The starting design is a nanobody against human ferredoxin-fold anticodon-binding domain-containing protein 1 (FDXACB1). Its CDR3 runs alongside a target strand and reaches over a helix, while CDR2 and the framework meet the helices and a neighbouring loop. All structures and binding outcomes here are computed predictions rather than measurements.

Target: LYPPCYVHDVSFWIDQKKGFDELEFHTVARAVSQDTIISIQFLSRFQHPKTQQVSLCYRLTYQTCDKALTQQQVASMQSQFRKEIQQHLYVIPR

Starting design: QVQLQESGGGLVQPGGSLRLSCAASGFTFSSYAMYWVRQAPEKGLEWVSTINNGGSITYYADSVKGRFTVSRDNAKNTLYLQMNSLKPEDAAQYYCARDIYTYTYTGSQRTTSFSYQYRGQGTQVTVSS

Co-folded model of the target and the binder:
């Protein structure tokens, strides 16, 4: 048995001085997943009332037409994606 | 309105090199990430490479990493793919593509979906001994 797709959330604090580039976020997600992320859902924005820090939460859907993905492959892609956004988008994963 | 035109394909021997070009018009080229995708006979589209809008970040499919280099010249509205150490399995019709984003809203939640709808006619790469 294997599921047709995998869903994982990512949340992170953004660097408000540098800003958040959502187009780059999409680009990194698709590339790191070898083009298996077919959609990205913006779920929420939270601004901490005392510190004014802003966090964003997104839901990533992994799926491919040509071959089944495994849970281990997706977990590896998700882990790599979290590293790439920290490096390129200056976010702090939660 | 979006127009993409690939060129530079041809016949090469295994181990050979080709440089593909893609001329873009009808949109602000420097605002979009660009993609190379390819299609072998009777197969679906296969992602090959991505380059961000400024050209500073590049990504490659595992099957071409180390052999292919994507680049862009935003002043000339042109995307390039340098293909080295070509293998028979690289033979395909190569397309350049622009990002397409489709947005769907459910309350405050936005879903973004992707496709390679904007692509050119392609250029054929053939690898034979």
């Amino acid at each position: 048995l294997y599921p047709p797709c995998y869903v994982h959330d990512v949340s992170f604090w953004i660097d408000q001085k540098k800003g958040f580039d959502e187009l780059e976020f999409h680009t990194v997600a698709r590339a790191v997943s070898q083009d298996t992320i077919i959609s990205i859902q913006f779920l929420s924005r939270f601004q901490h009332p005392k510190t004014q820090q802003v966090s964003l939460c997104y839901r990533l859907t992994y799926q491919t037409c040509d071959k089944a993905l495994t849970q281990q492959q997706v977990a590896s892609m998700q882990s790599q994606f979290r590293k790439e956004i920290q490096q390129h988008l200056y976010v702090i994963p939660r | 309105q979006v127009q993409l035109q690939e060129s530079g394909g041809g016949l090469v021997q295994p181990g050979g090199s080709l440089r593909l070009s893609c001329a873009a018009s009808g949109f602000t080229f420097s605002s979009y990430a660009m993609y190379w995708v390819r299609q072998a006979p009777e197969k679906g589209l296969e992602w090959v490479s991505t380059i961000n809008n400024g050209g500073s970040i590049t990504y490659y499919a595992d099957s071409v990493k180390g052999r292919f280099t994507v680049s862009r010249d935003n002043a000339k509205n042109t995307l390039y793919l340098q293909m080295n150490s070509l293998k028979p399995e690289d033979a395909a019709q190569y397309y350049c593509a622009r990002d397409i984003y489709t947005y769907t809203y459910t309350g405050s939640q936005r879903t973004t979906s992707f496709s390679y709808q904007y692509r050119g006619q392609g250029t054929q790469v053939t690898v034979s001994s």

Residues are numbered sequentially along each chain, not by an antibody scheme. In CDR3, Arg110 and Thr112 pair their backbones with target Phe42 and Ile40, Asp99 forms a salt bridge with target Arg30, and Phe114 lies between helix and strand. Framework Trp47 rests against target Ala31, Gln34 and Asp35. Each variant is compared with the baseline, the best design so far.

What happens when binder Thr50, in CDR2, changes to Tyr?

Prediction: The variant scores far below the baseline. Thr50 only grazes target Thr27, and with Tyr the complex has no reliable pose. There may be too little room for a ring against this helix.

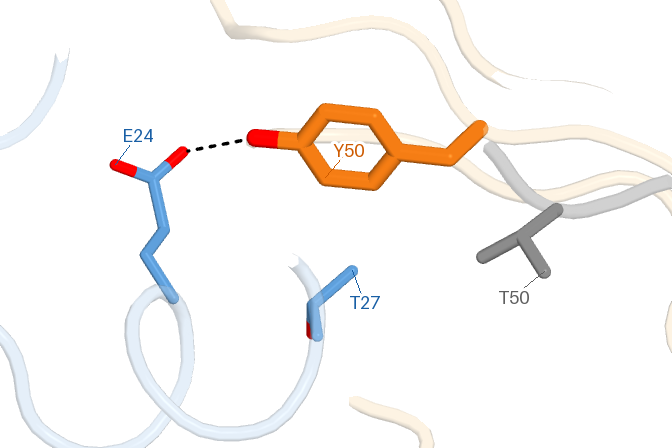
Thr50 to Tyr near target Glu24 and Thr27, with the old side chain gray, the new one orange and target residues blue. Each close-up shows one of several predicted models, with close polar atoms joined by dashes; the discussion ignores those that don't recur across predictions.

How does a charge reversal in CDR3, Asp99 to Lys, fare?

Prediction: Predicted affinity decreases sharply. Asp99 pairs with target Arg30, whereas the Lys variant cannot be placed with confidence. The edit probably replaces an attraction with repulsion between two positive charges.

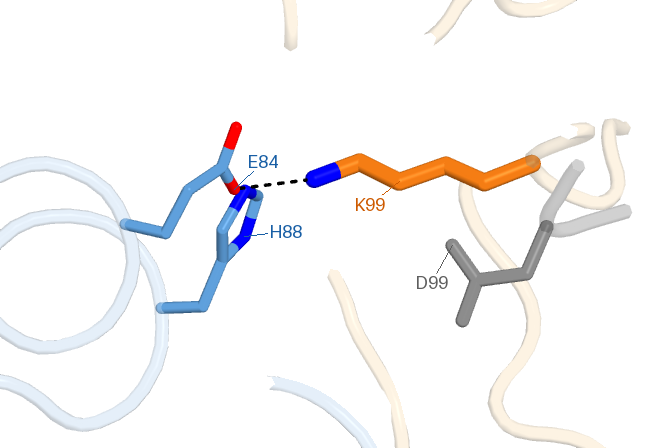
Asp99 to Lys with target Glu84 and His88, the old binder overlaid on the new pose.

What follows from Thr112 to Val, which swaps a binder hydroxyl for a methyl?

Prediction: The variant scores about level with the baseline, so Thr stays. Val keeps the backbone bond to target Ile40 and the contact with His26, and adds packing against Ile40. Small gains and losses elsewhere may cancel, and the hydroxyl appears dispensable.

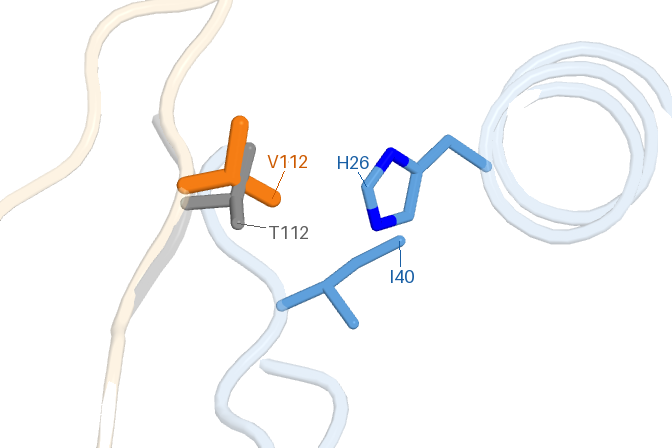
Thr112 to Val beside target His26 and Ile40.

What about Thr112 to Ala at the same position?

Prediction: Predicted affinity increases, and Ala112 enters the baseline. Ala gives up packing against target His26 but retains the backbone bond to Ile40. Binder Tyr103 now meets His26, and binder Tyr101 hydrogen-bonds to target Arg30. Since Thr and Val both branch near the backbone, removing that branch may let neighbouring residues settle closer.

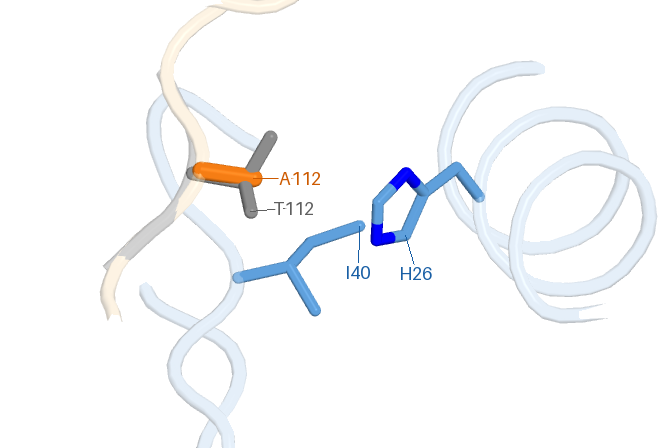
Thr112 to Ala beside target His26 and Ile40.

How does the binder respond to Arg110 to Val in CDR3?

Prediction: It scores far below the baseline. Arg110 forms a salt bridge with target Glu22 and lies against Phe42 while pairing with its backbone. Val yields no dependable pose, plausibly because it has neither the charge nor the reach to span helix and strand.

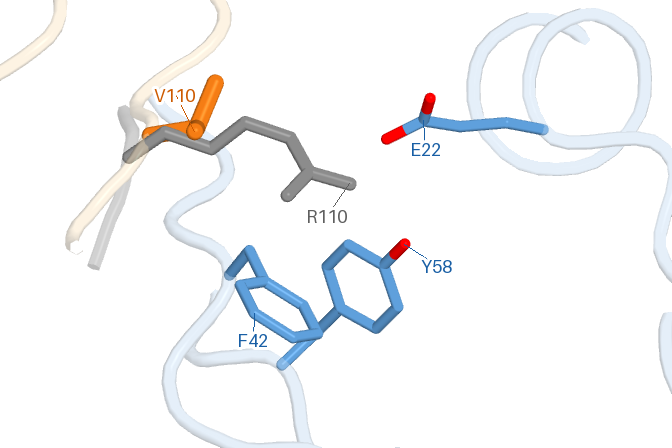
Arg110 to Val with target Glu22, Phe42 and Tyr58.

What is the effect of Gln109 to Val, one binder residue earlier?

Prediction: Predicted affinity increases slightly, and the edit is carried forward. Gln hydrogen-bonds to target Gln41 and touches Leu43. Val packs against both, while binder Thr111 takes up a hydrogen bond to Gln41. A nonpolar side chain may suit this stretch of strand when a neighbour supplies the polar partner.

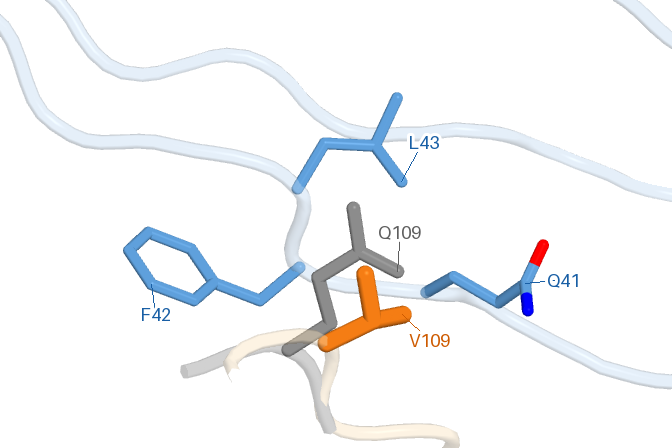
Gln109 to Val along target Gln41, Phe42 and Leu43.

How do Thr111 to Gln and Phe114 to Leu fare together in CDR3?

Prediction: The pair scores far below the baseline. Thr111 had bonded to target Gln41, and Phe114 had nestled against target Arg30, Ile37 and Ile38. The variant has no trustworthy pose, and either edit could be responsible.

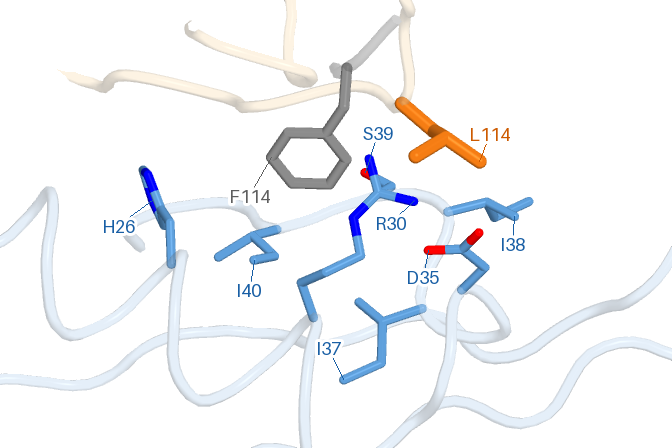
Phe114 to Leu among target His26, Arg30, Ile37 and Ile38.

What if binder Tyr101 to Met is combined with Phe114 to Asp?

Prediction: Predicted affinity decreases greatly. Tyr101 had covered target Leu23 and His26 and bonded to Arg30, but no clear pose emerges with both rings gone. Burying Asp near the target's isoleucines is probably costly, though its effect is not isolated.

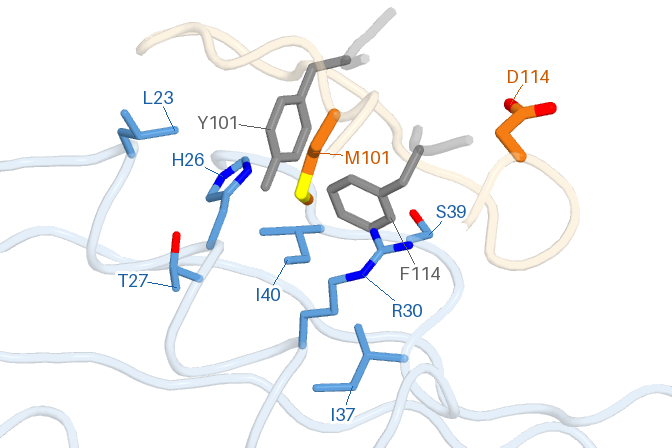
Tyr101 to Met and Phe114 to Asp near target Leu23, His26, Arg30 and Ile37.

Where does Tyr35 to Gln in CDR1, with Phe114 to Met in CDR3, leave the binder?

Prediction: It scores far below the baseline. Both original rings press against target Arg30, and Tyr35 also hydrogen-bonds to it. Flexible replacements may enclose that arginine less well, but the pose is too uncertain to tell.

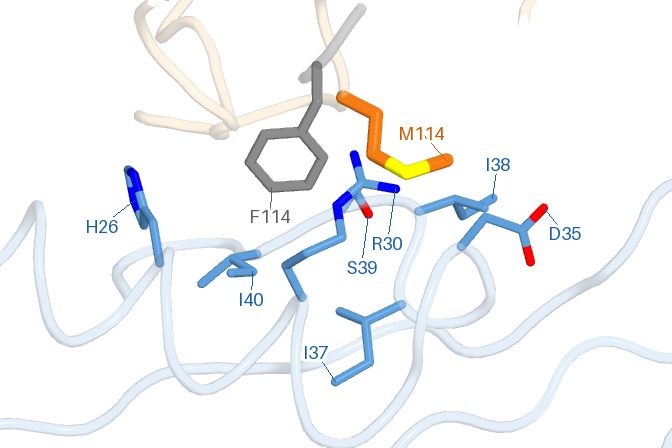
Phe114 to Met among target His26, Arg30, Ile37 and Ile38.

What comes of Ser113 to Thr with Phe114 to Trp in CDR3?

Prediction: This variant scores above the baseline and replaces it. Ser113 only brushed target Ile38, whereas Thr rests against Ser39. Trp keeps Phe's contacts with target Arg30, Ile37 and Ile38 and extends to Ser39 and Ile40. The larger ring may fill the space between helix and strand more fully, although neither edit can be credited alone.

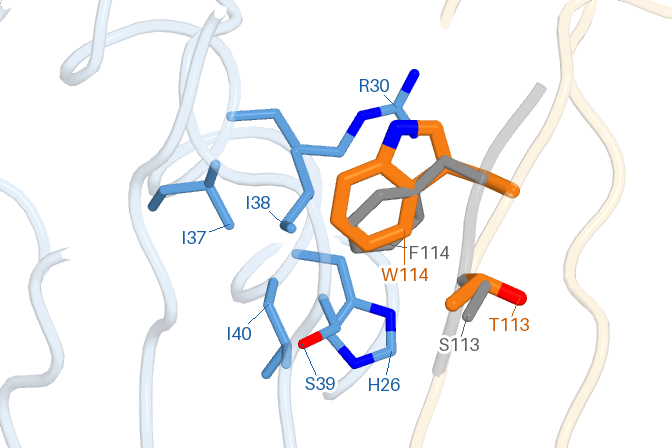
Ser113 to Thr and Phe114 to Trp with target His26, Arg30 and Ile37 through Ile40.

How does Tyr59 to Val in CDR2 compare?

Prediction: Predicted affinity decreases steeply. Val still touches target Ala31 and Glu84 but loses Tyr's contact with Val32 and its hydrogen bond to Glu84. Despite some new contacts elsewhere, bonds from binder Tyr35 to target Arg30 and binder Tyr60 to target Gln34 also disappear. Tyr's length and hydroxyl seem to help seat this whole face.

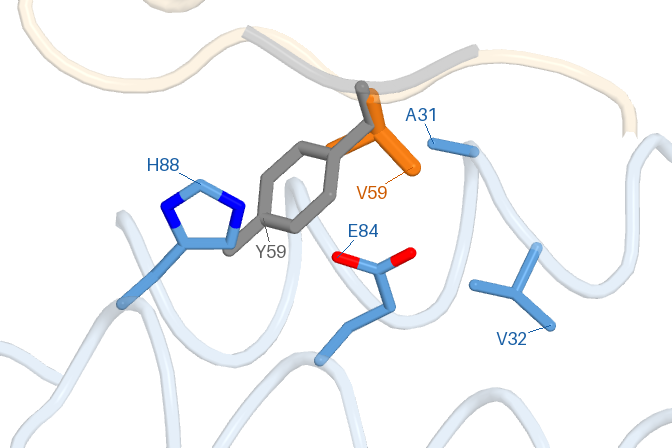
Tyr59 to Val with target Ala31, Val32, Glu84 and His88, the old binder overlaid on the new pose.

What does Val109 to Met do in CDR3?

Prediction: Predicted affinity is essentially unchanged, and Val is retained. Met keeps the contact with target Leu43 but not with Gln41. Nonpolar packing against Leu43 may be enough here, whichever shape provides it.

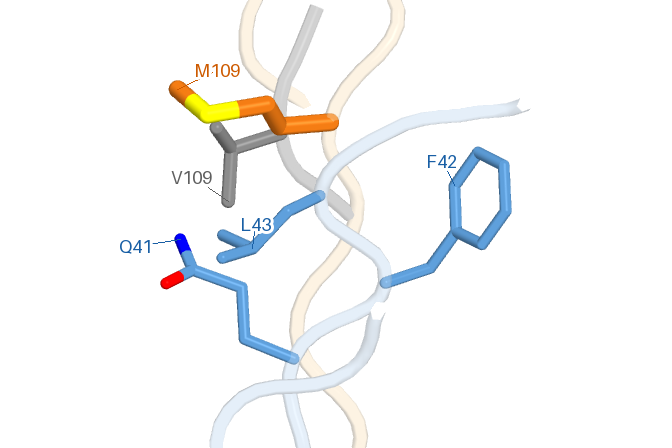
Val109 to Met along target Gln41, Phe42 and Leu43.

What happens when binder Thr111 to Trp accompanies Trp114 to Phe?

Prediction: The variant scores far below the baseline. It replaces the hydroxyl bonded to target Gln41, shrinks the ring beside Arg30, and finds no convincing pose. Phe114 was tolerated earlier, which points toward bulk at binder position 111 without proving it.

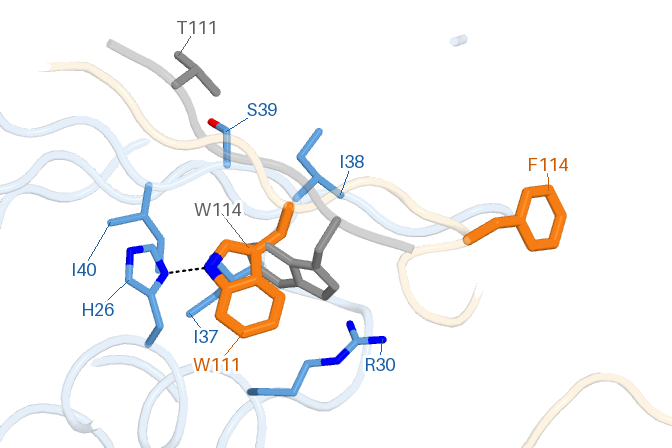
Thr111 to Trp and Trp114 to Phe near target His26, Arg30 and Ile37 through Ile40, the old binder overlaid on the new pose.

And when Trp114 to Phe comes with Tyr116 to Ser, also in CDR3?

Prediction: There is a large decrease in predicted affinity. Tyr116 had hydrogen-bonded to target Arg30 and Asp35, and the variant cannot be positioned reliably. Ser is probably too short to reach both, though the smaller ring at 114 may contribute.

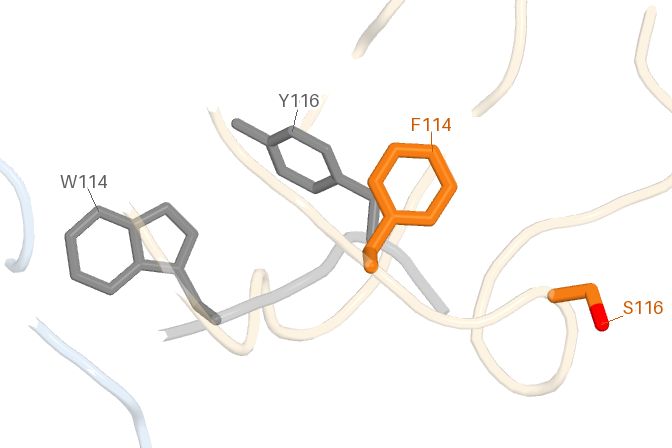
Trp114 to Phe and Tyr116 to Ser, the old binder overlaid on the new pose.

How does the binder fare with Arg110 to Tyr plus Tyr116 to Gln?

Prediction: It scores far below the baseline. Tyr110 preserves the packing and backbone bond with target Phe42, but a hydrogen bond replaces the salt bridge to Glu22. Gln116 makes no lasting contact, and binder Tyr35 also lets go of target Arg30. Either the lost charge pair or the thinner network around Arg30 could explain the drop.

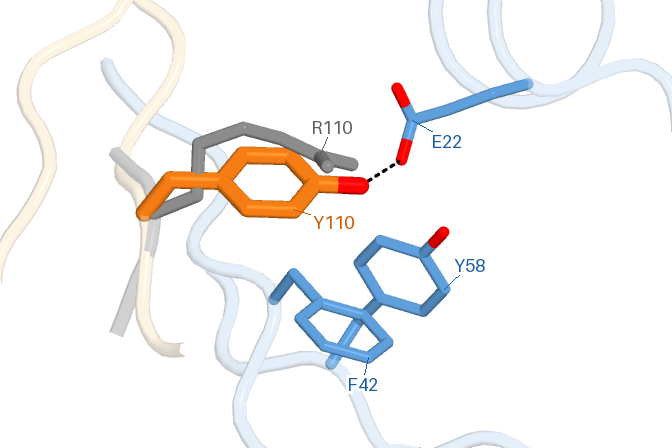
Arg110 to Tyr with target Glu22, Phe42 and Tyr58.

The best design overall carries Gln109 to Val, Thr112 to Ala, Ser113 to Thr and Phe114 to Trp. It scores far above the start, and its interface is predicted with confidence.

Final design: QVQLQESGGGLVQPGGSLRLSCAASGFTFSSYAMYWVRQAPEKGLEWVSTINNGGSITYYADSVKGRFTVSRDNAKNTLYLQMNSLKPEDAAQYYCARDIYTYTYTGSVRTATWSYQYRGQGTQVTVSS

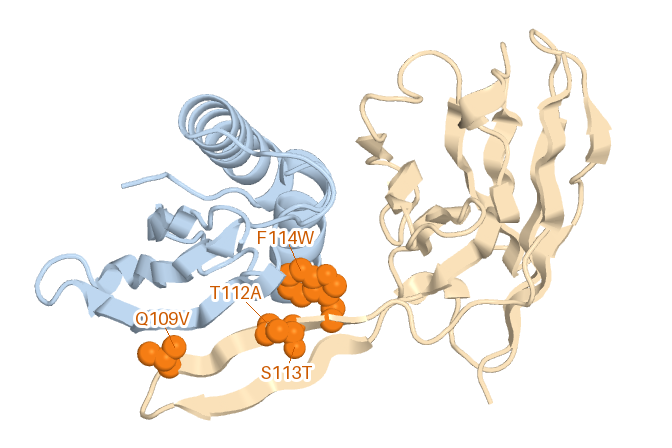
The final complex, with the target pale blue, the binder pale orange and side chains that differ from the start as orange spheres.

For this target, the predictions favor a binder that surrounds target Arg30 with an acidic Asp99, hydrogen-bonding tyrosines at 35, 101 and 116, and a large aromatic at 114, best seen as Trp alongside Thr113. Along the target strand, they favor backbone pairing from a small Ala112 and from Arg110, whose charge also meets target Glu22. Binder Thr111 supplies a hydrogen bond, and a nonpolar residue at 109 is mildly preferred. On the helices, binder Tyr59 provides both packing and a bond to target Glu84.

The predictions argue against a positive charge at binder position 99, a bulky ring at 50, and a short nonpolar side chain at 59 or 110. Larger residues at 111, nonaromatic ones at 114 and replacements of the tyrosines around target Arg30 also look best avoided, though that evidence comes only from combined edits.